User: The target is HsaB, the reductase subunit of a flavin-dependent monooxygenase from Actinomycetes.

Target sequence: MLTTPPPVTDPAELRRAYGCFPSGVAALCALGGDGVPIGMAVSSFTSVSLAPPLVSACVQDVSSTWPRLRARDRIGVSILAEGHGDACIALSRKHGDRFAGIGWDATADGAVFVHGAAAWLDCVVHDEVTAGDHTIVVFRIAGAVADAGIEPLVFHGSRFRPLSIG

Starting minibinder sequence: MSIDEQAYQLLLEAIDSYDADFPNPEEAAEVIGQILIIEAEARGLDPEEVAEAAERVMERRRREGGYDEFQQLVADGARAAVRDLNQ

Predicted structure:
């Protein structure tokens, strides 16, 4: 008979458990009111629904970037590719030009997309759900492009890793 | 300023300069470790020396007090970033 897993008493145990689940990386990007792109990297991206077409990402309640993105009408979601390790790092830095060295384009509605990403999802915020120290943001997809031939950027065991193809 | 003091200061600055959302602390620390090494290079410091110094500082703090587990994870990430540069 399976015994109940022990209660979480040490953050390190929780951290280890989280690390067992491989994650991709998404870039949430939009054009600011000044024409300068805004972006942040998240590893919490997931699909939610086909009808209506919904995806989600979690953002920290204390994020200084999310309020700026939230103020925009459209948010581009780029599913980062294997070669985007440097882009992920750049998008994670508070100071300097987060988009330095990153190819990007904006749509007329202000969504920003990273060149070479495995998928581009043109999104509006559908709902926001408070969840502990984070908010789960649910996005409705207005338009999408994907190329399944592009290998994703994968973060597993605290390192970026290439996917093995059998 | 000693290399140990510089490395610890860079570690603190890298943590302060991080602005992304990786709920897994090990993922966050890996990214921050790479930021630390990028900043070291921008200041003309040897990445390997900085990573080694950060590790020494964390070891000293474990023995003498002021140890922070997340700072240790960042030092580990910087060490990994240097190994990747050397490949």
């Amino acid at each position: 008979m399976l015994t109940t897993p022990p209660p979480v008493t040490d953050p390190a145990e929780l951290r280890r458990a989280y690390g067992c689940f491989p994650s991709g990386v998404a870039a949430l990007c939009a054009l600011g009111g000044d024409g300068v792109p805004i972006g942040m990297a998240v590893s919490s991206f997931t699909s939610v629904s086909l009808a209506p077409p919904l995806v989600s990402a979690c953002v920290q309640d204390v994020s200084s970037t999310w309020p700026r993105l939230r103020a925009r009408d459209r948010i581009g979601v780029s599913i980062l590719a294997e070669g985007h390790g440097d882009a992920c790092i750049a998008l994670s830095r508070k100071h300097g030009d987060r988009f330095a060295g990153i190819g990007w384009d904006a749509t007329a509605d202000g969504a920003v997309f990273v060149h070479g990403a495995a998928a581009w999802l043109d999104c509006v915020v559908h709902d926001e759900v408070t969840a502990g120290d984070h908010t789960i943001v649910v996005f409705r997809i207005a338009g999408a492009v994907a190329d399944a031939g592009i290998e994703p950027l994968v973060f597993h065991g605290s390192r970026f890793r290439p996917l093995s193809i059998g | 300023m000693s290399i140990d003091e510089q490395a610890y200061q860079l570690l603190l600055e890298a943590i302060d300069s991080y602005d992304a959302d990786f709920p897994n602390p090990e993922e966050a620390a890996e990214v921050i470790g790479q930021i630390l090494i990028i900043e070291a290079e921008a200041r003309g410091l040897d990445p390997e020396e900085v990573a080694e110094a950060a590790e020494r500082v964390m070891e000293r703090r474990r023995r003498e007090g002021g140890y922070d587990e997340f700072q240790q994870l960042v030092a580990d990430g910087a060490r990994a970033a240097v190994r990747d540069l050397n490949q």

Model: Every structure and outcome here is a computed prediction, with no laboratory measurement behind it.

User: What verdict would you give the first trial, D21Q in the binder's loop after helix 1?

Model: Neutral; predicted binding is flat, and the starting design stays. Both side chains hydrogen-bond to the backbone of target Q60, and the binder's backbone stays bonded to that of target A41 and S43. Glutamine adds packing against target M40, V42 and Q60 but gives up a hydrogen bond to H134, which may be an even trade.

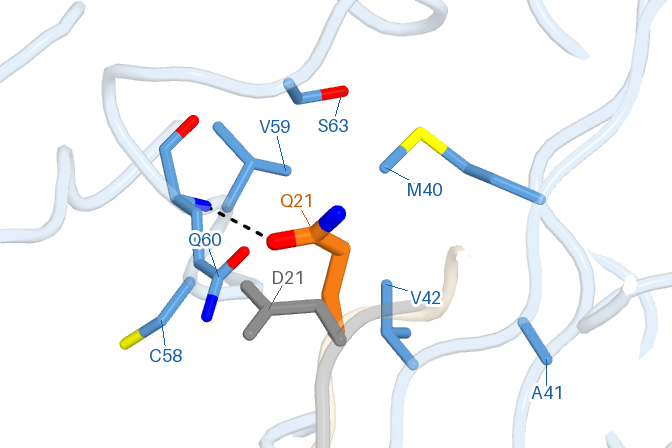
D21Q near target M40, A41, V42, V59 and Q60, with the old side chain gray, the new one orange and target residues blue. These views use one predicted model apiece and draw its polar contacts as dashes; the description keeps to bonds found in a majority of the models.

User: Is S17D, in binder helix 1, likely to be harmful to binding?

Model: No, it is predicted to be highly beneficial, and it is carried forward. Serine makes only a backbone-to-backbone hydrogen bond with target K94. Aspartate keeps that, packs against target R93 and H95, forms a salt bridge with R93, and hydrogen-bonds to the backbone of K94 and H95. A carboxylate seems well suited to this target loop, which offers both positive charge and backbone donors.

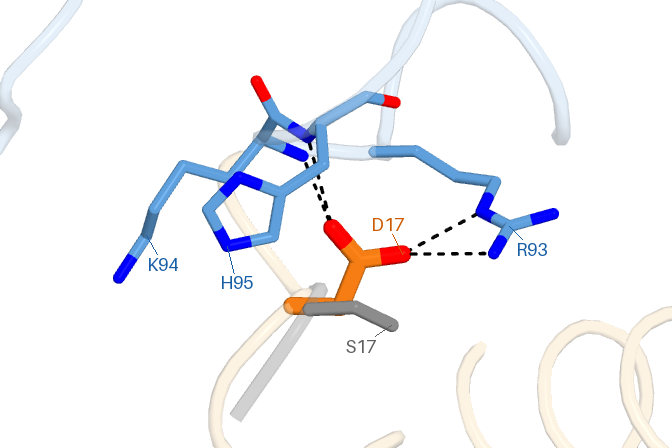
S17D beside target R93, K94 and H95.

User: What happens to affinity when E30Y is introduced into binder helix 2?

Model: Predicted affinity rises, making S17D+E30Y the best design so far. Glutamate lies against target F155 and S158, while tyrosine also reaches R159 and F160. A broad aromatic ring probably covers this phenylalanine-rich patch better than a flexible, charged side chain.

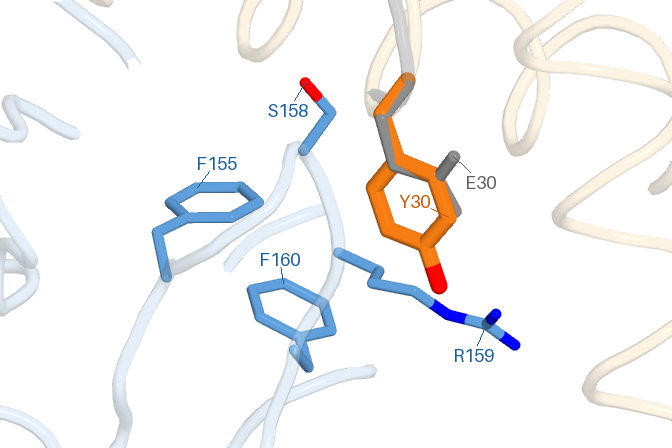
E30Y beside target F155, S158, R159 and F160.

User: What is your verdict on E26D, earlier in the same helix?

Model: Neutral; modelled binding barely moves, so E26 stays. Both acids rest against target R15. The shorter aspartate forms a salt bridge with it but drops the hydrogen bond to target S158. Nearby binder residues also gain and lose contacts, and the changes appear to cancel.

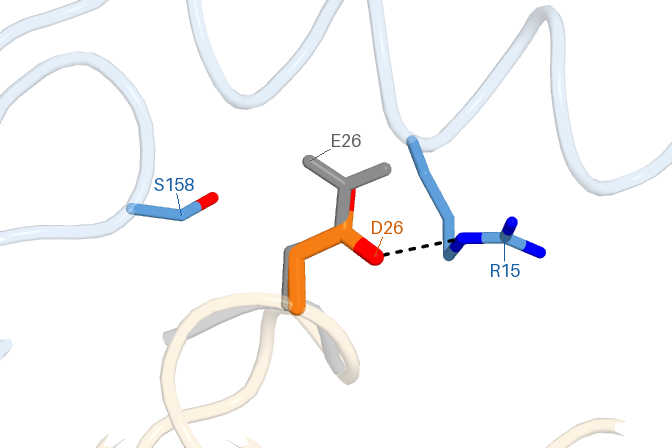
E26D with target R15 and S158.

User: Is D21Q likely to be harmful now that the binder carries S17D+E30Y?

Model: No, it is again predicted to be neutral and is not kept. As before, glutamine exchanges the hydrogen bond to target H134 for wider packing, here on M40 and Q60, while preserving the bonds to the target backbone at A41, S43 and Q60.

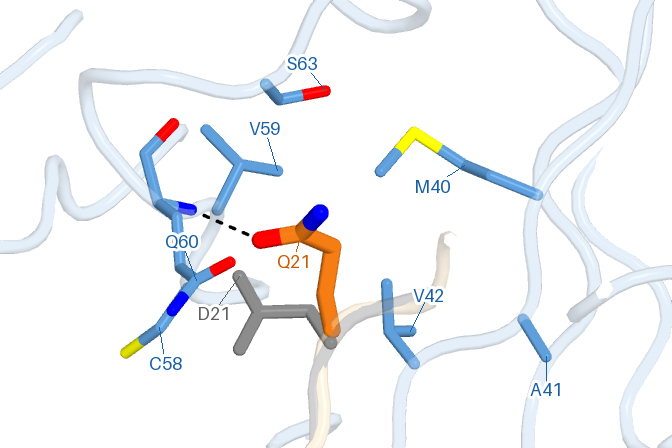
D21Q in the S17D+E30Y binder, near target M40, A41, V42, V59 and Q60.

User: What happens to affinity with E39L, in binder helix 2?

Model: Computed affinity falls sharply, so E39 stays. Glutamate packs against target R93 and forms a salt bridge with it, whereas leucine finds no lasting contact with the target. Packing also disappears between binder D19 and target R98, and between binder E26 and L73 and target R15. The charge pair may help seat the whole binder.

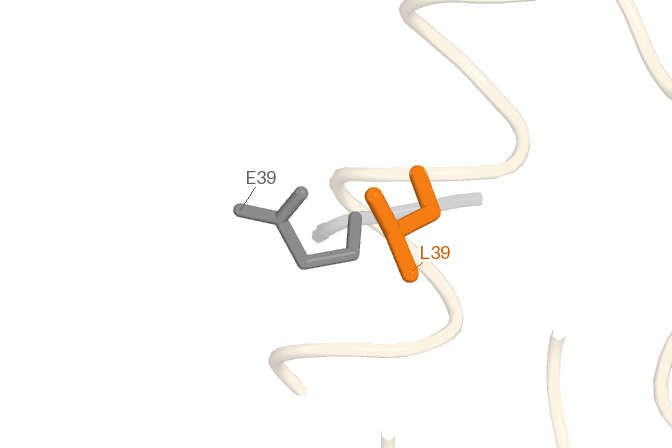
E39L, with the old binder laid onto the new pose and no target residue close enough to draw.

User: What verdict would you give D21M, back in the binder's loop?

Model: Unfavourable; predicted binding goes down, and the mutation is dropped. Methionine touches more of the target, adding M40, Q60 and S63, but the hydrogen bonds to target S43, Q60 and H134 are gone. Glutamine loses the H134 bond without penalty, so the other missing bonds are the likelier cause.

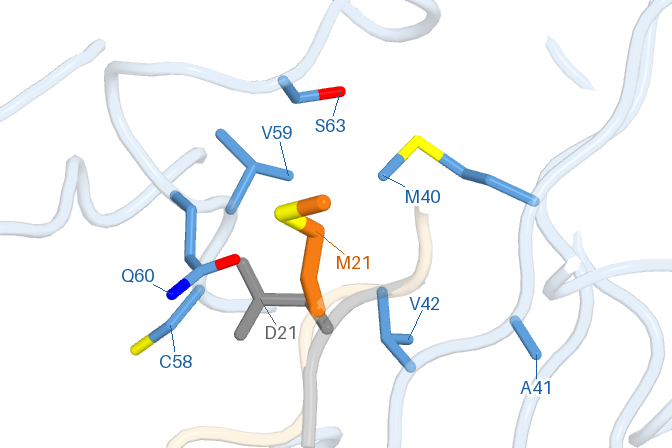
D21M among target M40, A41, V42, V59, Q60 and S63.

User: Is V31I, in binder helix 2, likely to harm binding?

Model: No, it is expected to be neutral, and V31 stays. Valine and isoleucine both sit against target I89, and the extra methyl group finds no new partner. Some contacts slip elsewhere, including binder E26's hydrogen bond to target S158, at no evident cost.

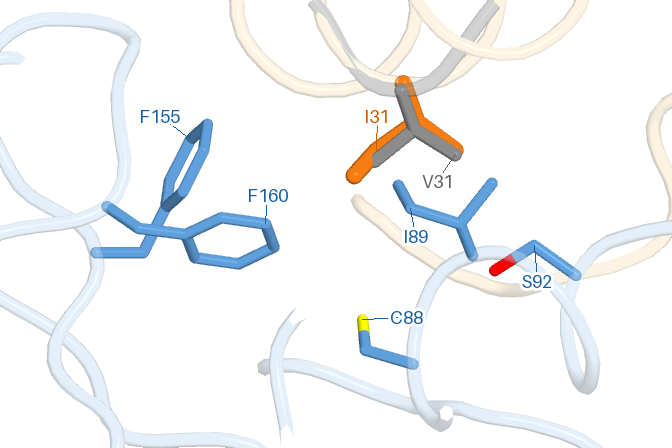
V31I near target C88, I89, S92, F155 and F160.

User: What happens to affinity when D16P goes into binder helix 1?

Model: Predicted affinity falls, so D16 is retained. Its backbone hydrogen-bonds to target K94, which proline only grazes. Proline restricts the backbone and lacks an amide hydrogen, so it may distort the local geometry that this bond needs.

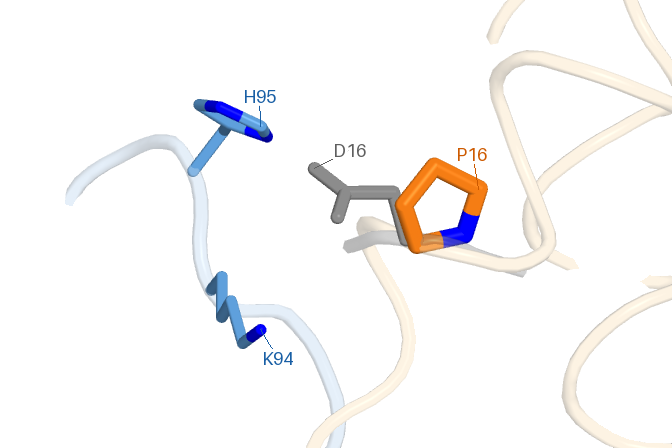
D16P beside target K94 and H95.

User: How would you judge F22W, in the binder's loop?

Model: Strongly unfavourable; modelled binding drops a long way, and F22 stays. Phenylalanine nestles among target V25, A41, V42, S43, C88 and F155. Tryptophan reaches target F160 and hydrogen-bonds to the backbone of A41, but stops packing against A41 and V42. Binder A20 loses its contact with target A41 too, suggesting that the larger ring nudges the loop out of place.

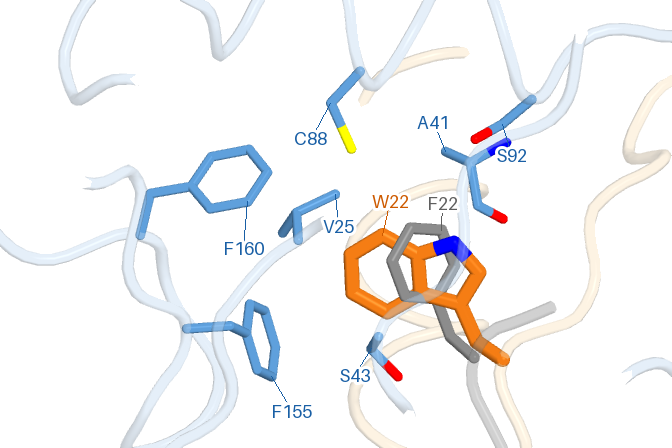
F22W among target V25, A41, S43, C88, F155 and F160.

User: Is Y18F, at the start of that binder loop, likely to be harmful?

Model: No, it is predicted to be beneficial, and the best design so far becomes S17D+Y18F+E30Y. Either ring lies against target S92, and the only other change is that binder F22 loses touch with target V25. The contacts do not explain why removing the hydroxyl helps.

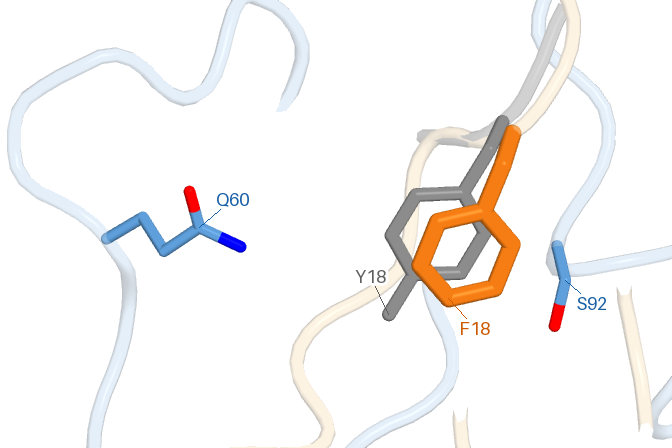
Binder mutation Y18F near target Q60 and S92.

User: What happens to affinity when D21E is introduced into the loop?

Model: Predicted affinity holds steady, and D21 stays. Like glutamine, glutamate gains contact with target M40 and loses the bond to H134, while keeping the hydrogen bonds to A41, S43 and Q60. Length and charge seem to matter less here than a polar tip that can reach the backbone of target Q60.

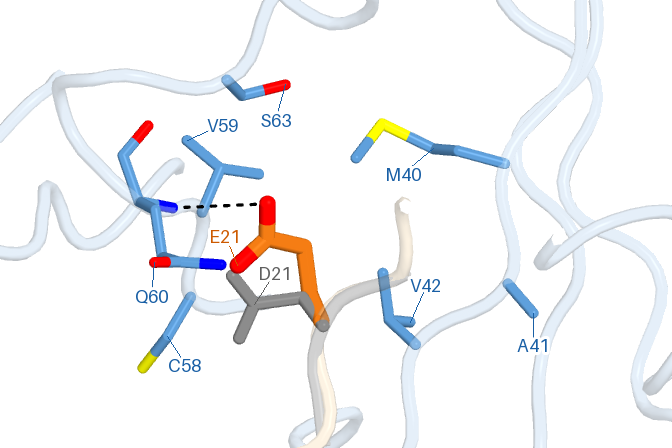
D21E near target M40, A41, V42, V59 and Q60.

User: What verdict would you give Q34E, in binder helix 2?

Model: Neutral; computed binding is about the same, so Q34 remains. Glutamine and glutamate are similar in shape, and each leans on target I89 without a hydrogen bond or salt bridge to the target. That contact is probably indifferent to the added charge.

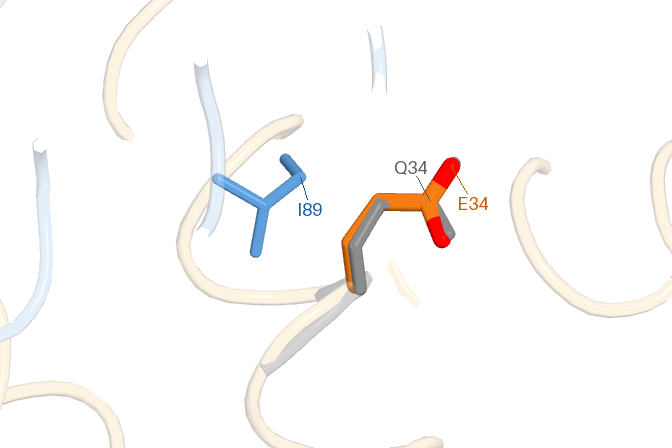
Q34E beside target I89.

User: Is F22S, in the binder's loop, likely to hurt binding?

Model: Yes, it is predicted to be harmful and is not kept. Phenylalanine contacts target A41, V42, S43, C88 and F155, whereas serine merely brushes S43. Binder A20 and D21 pick up hydrogen bonds to target Q60 and S44, respectively, but these apparently cannot make up for leaving a largely hydrophobic pocket empty.

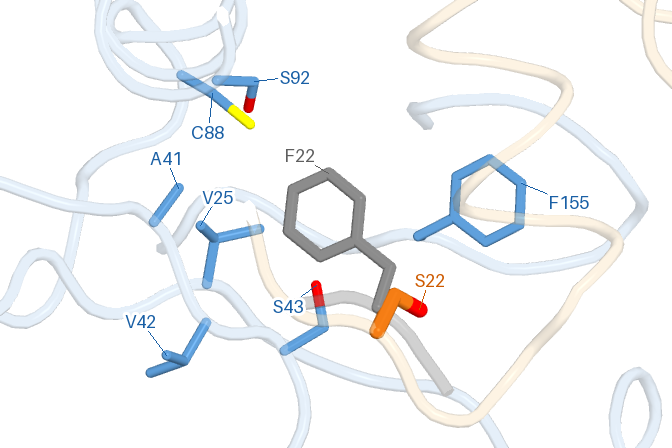
F22S among target V25, A41, V42, S43, C88 and F155.

User: What does A20V, in the same loop, do to affinity?

Model: Modelled affinity falls steeply, so A20 stays. Valine touches target A41 and S92 just as alanine does, but neighbouring binder D21 loses its backbone hydrogen bond with target A41. The branched side chain probably needs more room than is available and holds the two backbones apart.

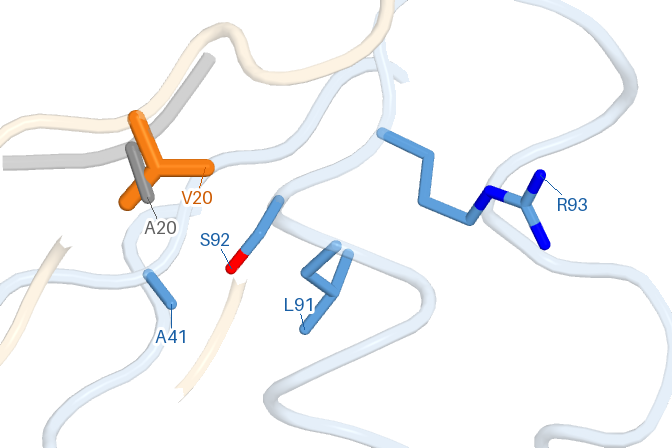
A20V near target A41, L91, S92 and R93.

User: What is your verdict on D17F, in binder helix 1?

Model: Very unfavourable; predicted binding goes far down, and D17 is kept. Phenylalanine retains the backbone-to-backbone bond with target K94 and the packing on H95. It cannot make the salt bridge to target R93 or the side-chain hydrogen bonds to the backbone of K94 and H95. Serine lacks these too, which points to the carboxylate as the source of aspartate's advantage.

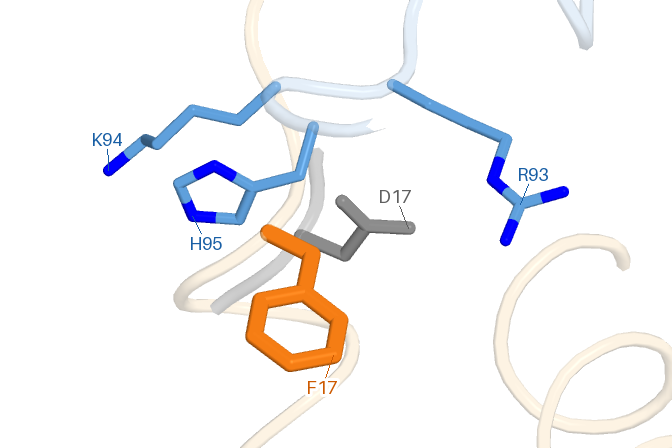
D17F beside target R93, K94 and H95.

User: Is D19I, in the binder's loop, likely to be harmful to binding?

Model: Yes, it is predicted to be severely harmful, so D19 stays. Aspartate hydrogen-bonds to target S64 and T65, pairs its backbone with that of S92, packs against K94 and R98, and forms a salt bridge with R98. With isoleucine the binder cannot be placed reliably, so its new contacts are unknown. A hydrophobic side chain presumably cannot sustain this polar network.

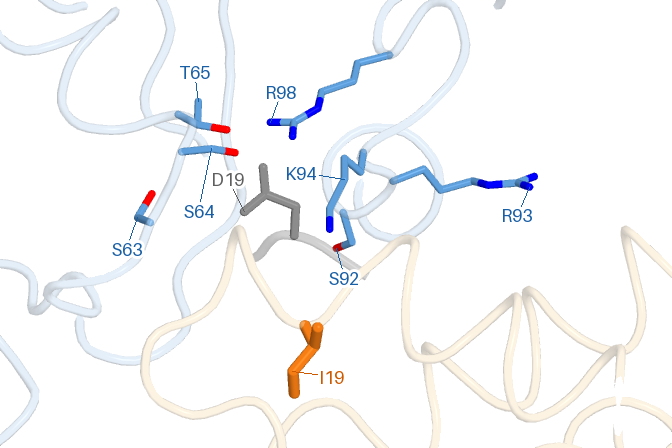
D19I, with the variant laid onto the earlier design's pose, near target S64, T65, S92, K94 and R98.

User: What happens to affinity when V31Y is introduced into binder helix 2?

Model: Predicted affinity falls, and V31 remains. Valine contacts target I89 and F155; tyrosine keeps I89 but trades F155 for C88 and F160. Binder F22 also shifts from target F155 to V25, and target R159 loses both its packing with binder Y30 and its salt bridge with binder D84. Since isoleucine is tolerated, the much larger ring may be crowding its neighbours.

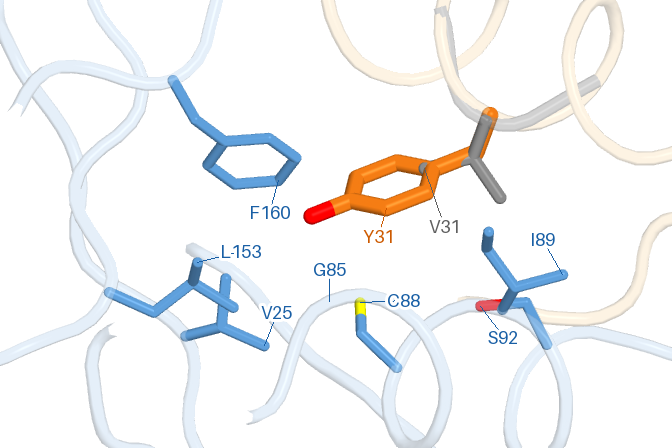
V31Y near target V25, C88, I89 and F160.

User: Which design is best overall?

Model: The binder carrying S17D+Y18F+E30Y, which is predicted to bind far better than the start and has a confidently modelled interface. Each mutation helps in its own trial, with S17D making the largest step.

Final sequence: MSIDEQAYQLLLEAIDDFDADFPNPEEAAYVIGQILIIEAEARGLDPEEVAEAAERVMERRRREGGYDEFQQLVADGARAAVRDLNQ

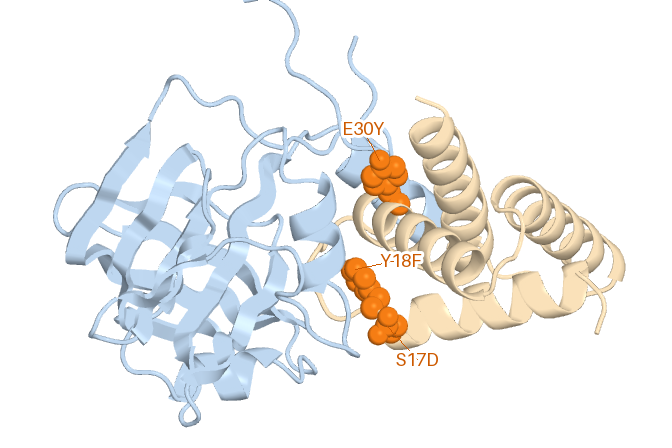
The whole final complex, with the target pale blue, the binder pale orange and the side chains from S17D, Y18F and E30Y as orange spheres.

User: What does this target want from a binder?

Model: The predictions favor an interface centred on binder positions 17 to 22, with acids facing the target's basic loop. Aspartate at 17 engages target R93 and the backbone of K94 and H95, and aspartate at 19 engages target S64, T65 and R98. From binder helix 2, glutamate at 39 also pairs with target R93.

Within the binder's loop, they favor phenylalanine over tyrosine at 18, a small alanine at 20, and phenylalanine at 22 to fill the pocket by target C88 and F155. Position 21 accepts aspartate, glutamate or glutamine, all able to bond to the backbone of target Q60. Along binder helix 2, they favor tyrosine at 30 against target F155 and F160, and valine or isoleucine at 31 against target I89. Positions 26 and 34 tolerate the conservative changes tried.

They argue against hydrophobic replacements at binder positions 17, 19, 21 and 39, proline at 16, added bulk at 20, a large ring at 31, and either a bigger ring or a small polar residue at 22. Extra packing appears to pay only when it leaves the loop's backbone hydrogen bonds and the surrounding salt bridges in place.